Researcher: This site on a bacterial lipoyl-binding domain-containing protein mixes exposed hydrophobic side chains with charged ones. How does a binder cover the first kind without stranding the second away from water? We begin with a 76-residue minibinder.

Target: MPIVAETAGTLWKIIAAPGAAQARDATLVIIESMKMEIPVEAPADGYVVEYRVTEGELVEEGQVLALYIPAD

Starting binder: SDAARARNRAVARHMLDQRRTHLDVIRRSKEYLRENPGGSEENRGQMRRLVERFEAKVRDSDRRYAEFLRAVAAAQ

Here is the predicted structure of the unmutated complex.
Amino acid sequence: MPIVAETAGTLWKIIAAPGAAQARDATLVIIESMKMEIPVEAPADGYVVEYRVTEGELVEEGQVLALYIPAD
Amino acid sequence: SDAARARNRAVARHMLDQRRTHLDVIRRSKEYLRENPGGSEENRGQMRRLVERFEAKVRDSDRRYAEFLRAVAAAQ
């Protein structure tokens, strides 16, 4: 399933390594917008397959950041 | 058991830490709107959407936290 940006900004940090197990609500990446650090969180237990973005990239609201496989 | 209690405390801490993070996003987004009444509609719209989305996250996490506490109490 796609993980999308909830807001526009700069992709500041990738937190979750691809393939690493994540709990629901775990922070996957952080977007910086207007000096706020905004987490993008796992929608369910699962893991990231791949990122479609890199740190430092400008992202738009609704842009696909990663592909995610829920454990269920 | 001691292991079950430790696991429950860790789960609770994680849920409360995430709640604090969500509340911080809401607070700072509202602060922007209050301090920038003449700001661009693009920026102000972005902040209003952040408030809406993160308020929904807090409501959902509060429901899940209450359910978690009830489950812990039932298991003793």

Modeller: Every structure and binding outcome here is computed rather than measured. Mutations always belong to the binder, and the partners they touch to the target.

Researcher: The first step is R28H, R49M, R53I and K57T. In helix 1, R28 touches target K35 and M36; in helix 2, R49 and R53 pair with E61, and K57 with E6 and E41. The effect on binding?

Modeller: Greatly impaired, by prediction, with no reliable placement. Removing positive charges facing glutamates plausibly contributes.

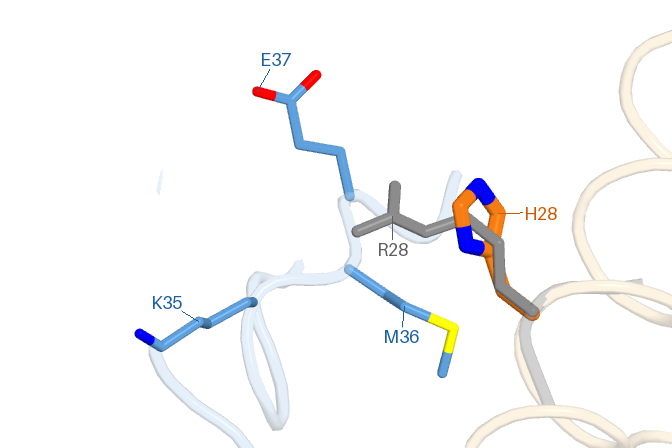
R28H overlaid on the earlier pose near target K35, M36 and E37, with the old side chain gray, the new orange and the target blue. Dashes in these pictures mark polar contacts in a single prediction; some don't hold up in repeat predictions, and the text doesn't count them.

Researcher: Estimate Q46S, M47F and R49M. Q46 hydrogen-bonds to target T7, A8 and S33, M47 lies against M34 and M36, and R49 pairs with E61.

Modeller: They likely weaken binding severely. The docking is uncertain; serine may be too short for glutamine's bonds.

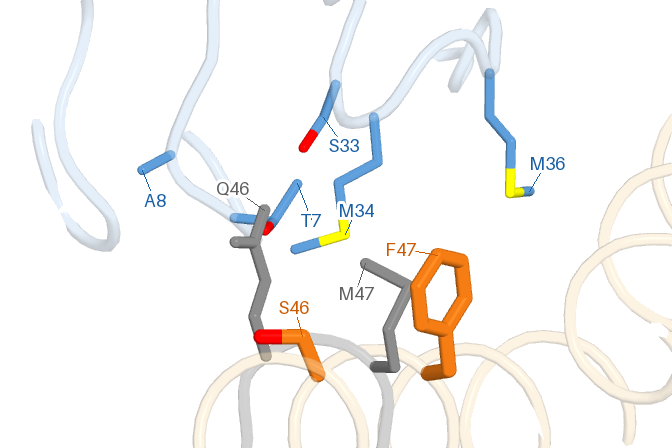
Q46S and M47F beside target T7, A8, S33, M34 and M36.

Researcher: Are V25N, K57N and D60E a gain or a loss? Binder V25 grazes target M36, E37 and P39, K57 bridges E6 and E41, and D60 pairs with R24.

Modeller: A large predicted loss, without a dependable pose. Losing lysine's charge is one possible cause.

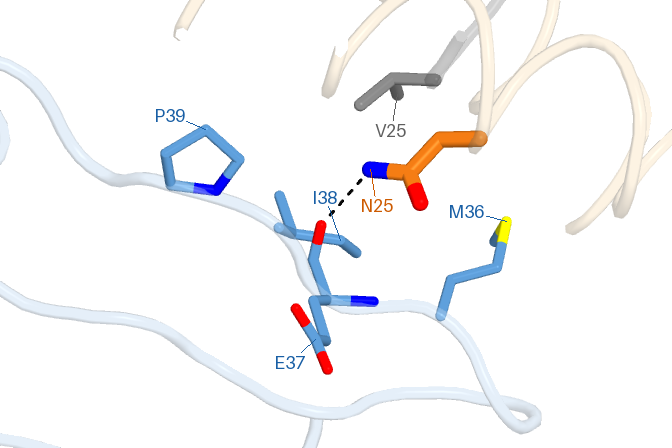
V25N beside target M36, E37, I38 and P39.

Researcher: What's the verdict on Q18L, T21D, N43S and Q46Y? Q18 hydrogen-bonds to target D25 and E41, T21 touches P39, N43 touches M34, and Q46 bonds to T7, A8 and S33.

Modeller: Unfavorable: much weaker predicted binding, and no settled arrangement. Leucine's side chain cannot hydrogen-bond, and tyrosine may crowd its site.

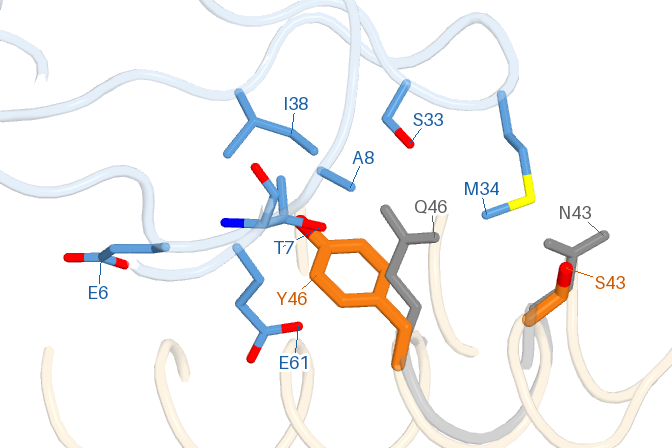
Q46Y and N43S overlaid on the earlier pose, with target T7, A8, S33 and M34.

Researcher: Are R28T, R49P and F54Y favorable? R28 meets target K35 and M36, R49 meets E61, and F54 covers I38 and P39.

Modeller: No, strongly unfavorable in the prediction, which leaves the contacts unresolved. Proline may disrupt helix 2.

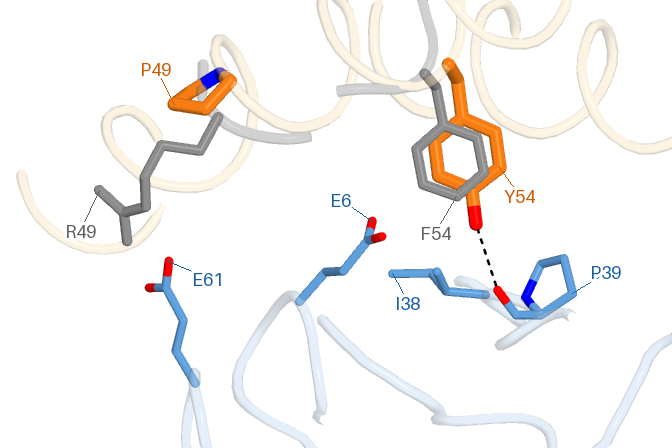
F54Y and R49P near target E6, I38, P39 and E61.

Researcher: Q18K alone replaces the glutamine bonded to target E41 and the D25 backbone. And binding?

Modeller: Predicted to improve, making this the working design. K18 keeps the backbone bond, adds one to T27 and forms a salt bridge with E41. A flexible cation apparently suits this acidic patch.

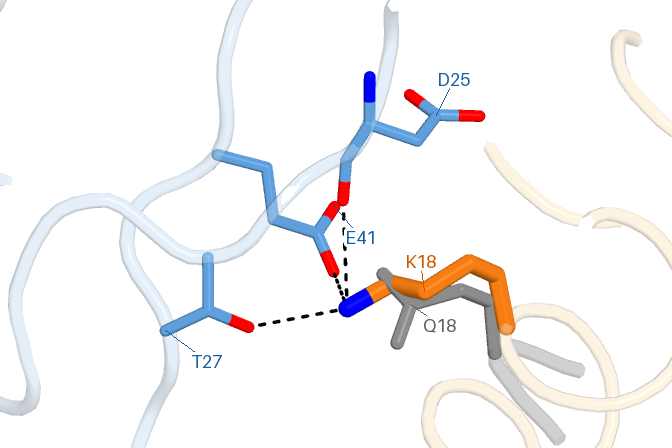
Q18K with target D25, T27 and E41.

Researcher: Estimate T21I, R28L, Q46N and D60A. T21 now skims target P39, R28 bonds to the K35 backbone, Q46 to T7, A8 and S33, and D60 pairs with R24.

Modeller: Binding is expected to fall sharply. I21 still skims P39 and L28 rests on M36, but those polar links all disappear, probably a cumulative cost.

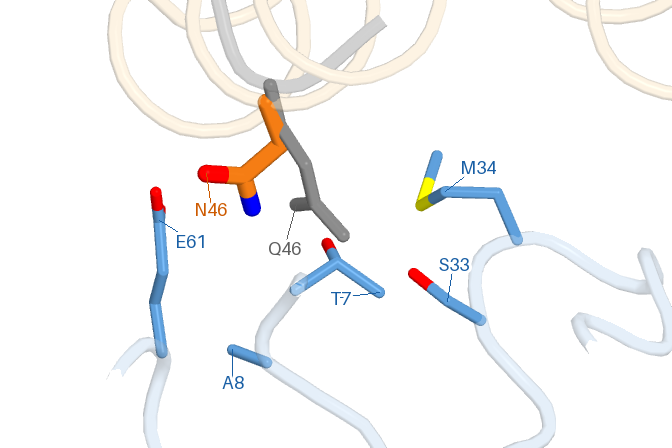
Q46N near target T7, A8, S33, M34 and E61.

Researcher: Gain or loss for R28A, R53I and F54Y? The arginines bond to the target backbone at K35 and E6, R53 also pairs with E61, and F54 covers I38 and P39.

Modeller: A heavy computed loss. A28 touches M36, I53 touches E6, and Y54 bonds to the P39 backbone, seemingly poor compensation for the arginines' bonds and the ring's packing.

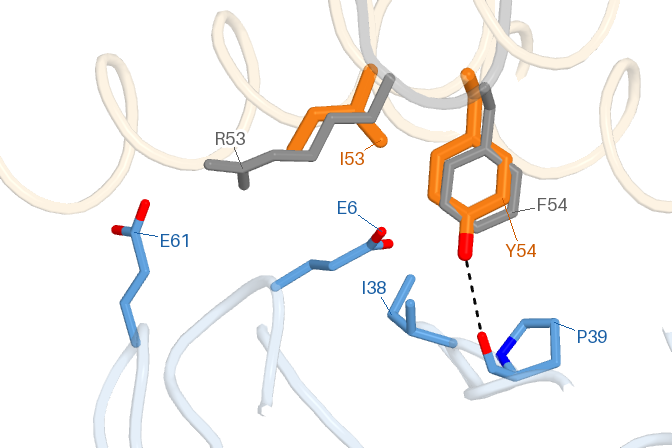
F54Y and R53I with target E6, I38, P39 and E61.

Researcher: Your verdict on S29D, R49Y, R53K and R64M? S29 brushes target M36, R49 and R53 pair with E61, and R64 pairs with D25 beside the like-charged R24.

Modeller: Far weaker modelled binding, with no trustworthy pose. Less positive charge may suit this acidic surface poorly.

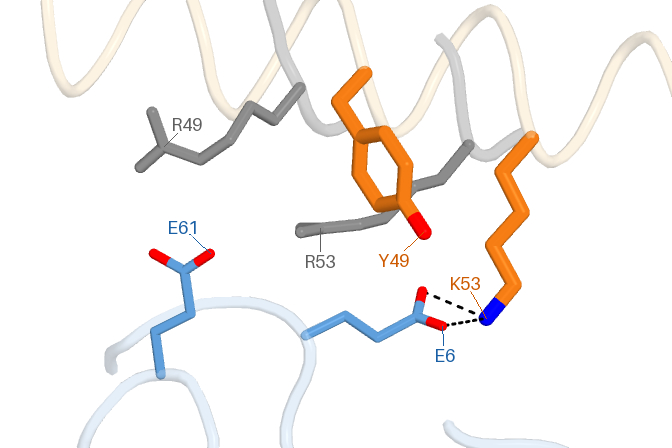
R53K and R49Y near target E6 and E61.

Researcher: Would H14F, Y32F and M47A be favorable? H14 bonds to the target's R24 backbone, while Y32 and M47 lean on M34.

Modeller: Yes, by prediction, and all three join the working design. F14 lies against A26, and F32 and A47 retain M34, though binder L50 leaves T7. New hydrophobic packing may help, but no mutation is isolated.

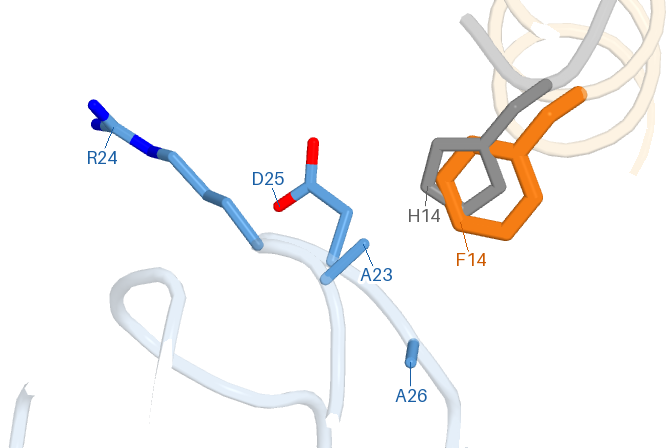
H14F beside target A23, R24, D25 and A26.

Researcher: What do F14H, H22S and R28K do? F14 touches target A26, H22 bonds to E41, and R28 to the K35 backbone.

Modeller: They badly impair predicted binding. H14 only grazes R24, S22 has no stable partner, and K28 keeps just M36. Binder N43 and F54 also lose M34 and P39, suggesting wider loosening.

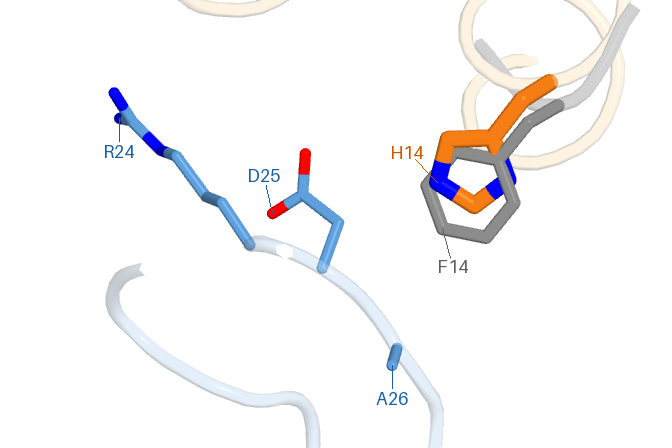
F14H beside target R24, D25 and A26.

Researcher: Estimate F14M, R49K, L50I and F54R. The originals meet target A26, E61, I38, and I38 with P39, respectively.

Modeller: Expect much weaker binding. M14 disengages, K49 retains E61, and I50 shifts to E6 and T7. R54 bridges E6 and E41, but binder H22 and D60 lose their partners. The new salt bridges apparently cannot offset these losses and the uncovering of I38.

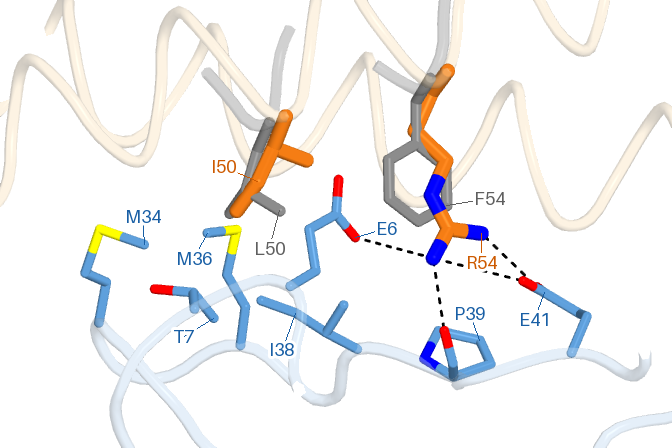
F54R and L50I with target E6, T7, I38, P39 and E41.

Researcher: Gain or loss for F14H, H22R and G39A? F14 touches target A26, H22 bonds to E41, and the binder's loop residue G39 has no lasting contact.

Modeller: A predicted loss. R22 bridges D25 and E41 and A39 stays free, but H14 scarcely reaches R24 and binder N43 leaves M34. Lost packing may outweigh the added charge.

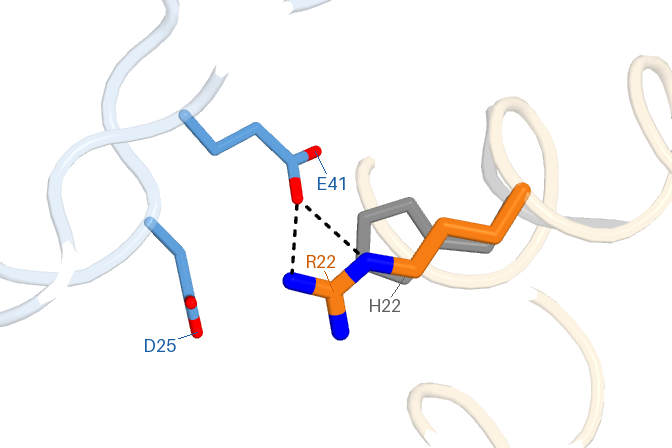
H22R with target D25 and E41.

Researcher: The verdict on R28H, R53Y and K57E? R28 meets target K35 and M36, R53 meets E6 and E61, and K57 bridges E6 and E41.

Modeller: Much weaker computed binding, and no convincing placement. Binder E57 would probably repel the glutamates that lysine attracts.

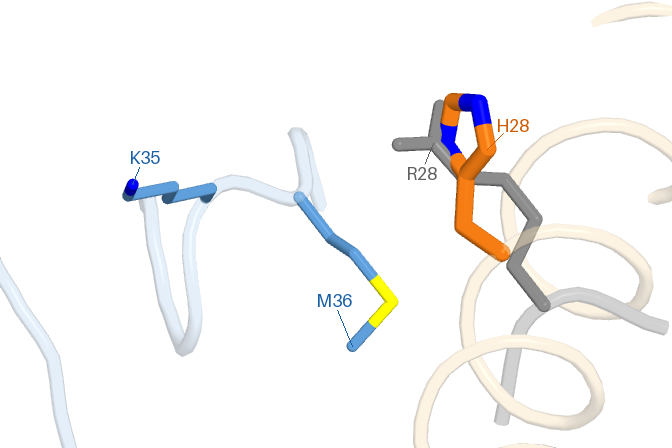
R28H near target K35 and M36.

Researcher: Is F54S alone favorable? It replaces the ring over target I38 and P39.

Modeller: No, predicted binding weakens. S54 holds nothing steadily, and binder K57 loses E41, although T21 gains P39. The ring probably both covers the hydrophobic patch and positions its neighbors.

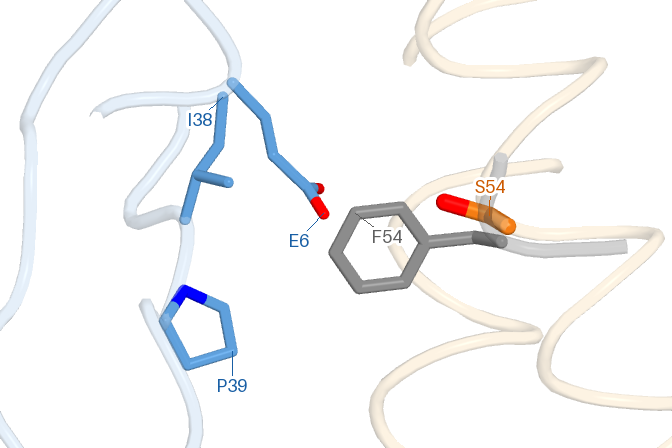
F54S near target E6, I38 and P39.

Researcher: How do H22S, L50W, K57R and D60W affect binding? H22 meets target E41, L50 covers I38, K57 bridges E6 and E41, and D60 pairs with R24.

Modeller: The prediction is severe impairment. W50 spreads across T7, S33, M34, M36 and I38, but S22 detaches, R57 keeps only E41, and W60 merely brushes R24. Tryptophan's bulk may displace polar partners, since binder R49 also loses its E61 salt bridge.

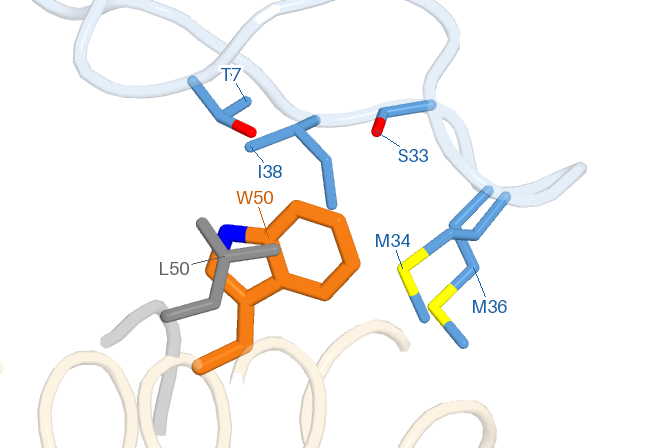
L50W among target T7, S33, M34, M36 and I38.

Researcher: Estimate F14K, R28K and S29A. F14 touches target A26, R28 meets K35 and M36, and S29 grazes M36.

Modeller: Binding is expected to decline. K28 and A29 rest on M36, but the K35 bond goes and K14 finds no partner. Losing phenylalanine may again matter.

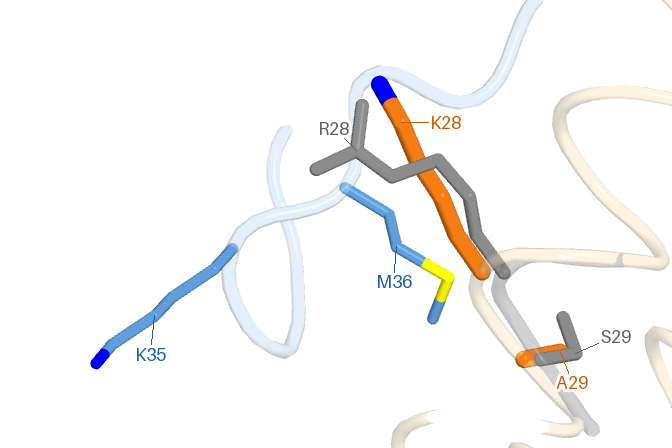
R28K and S29A with target K35 and M36.

Researcher: Gain or loss for M15Y, H22R, R28Q and E67R? H22 bonds to target E41, R28 meets K35 and M36, and M15 and E67 have no regular partners.

Modeller: A predicted gain, so all four are kept. R22 bridges D25 and E41, while Q28 retains M36 without the K35 bond. Those bridges may help, though H22R also appears in a losing step. Y15 and R67 make no steady contact, leaving any contribution from them unexplained.

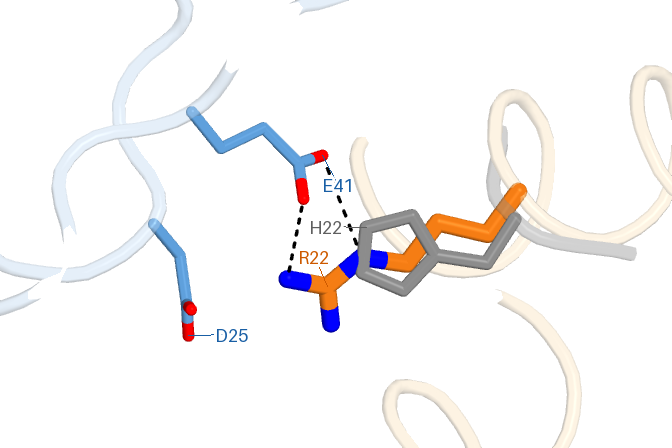
H22R beside target D25 and E41.

Researcher: Which design is best overall?

Modeller: The one carrying H14F, M15Y, Q18K, H22R, R28Q, Y32F, M47A and E67R, predicted to bind far better than the start: SDAARARNRAVARFYLDKRRTRLDVIRQSKEFLRENPGGSEENRGQARRLVERFEAKVRDSDRRYARFLRAVAAAQ

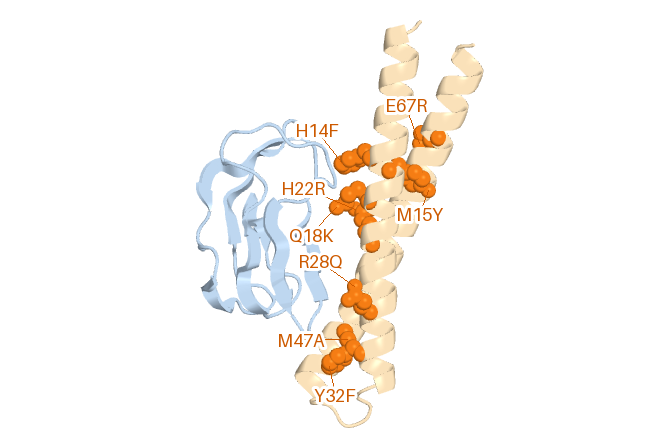
The final complex, with the target pale blue, the binder pale orange and side chains changed from the start as orange spheres.

Researcher: So what does this target want from a binder?

Modeller: The predictions favor hydrophobic cover surrounded by complementary charges. Binder L50 and F54 cover target I38, with F54 reaching P39; F32 and N43 meet M34, and Q28 and S29 meet M36. Long cations serve the acidic residues: K18 and R22 around D25 and E41, K57 at E6 and E41, R49 and R53 at E61, and R64 at D25. Binder D60 answers target R24, Q46 hydrogen-bonds to T7, and F14 finishes against D25.

Only lysine at 18 and phenylalanine at 54 have support from single mutations, and position 28 need not be arginine. The combined steps argue more tentatively against removing helix 2's positive charges, putting proline in that helix, or replacing F14, Q46 or L50.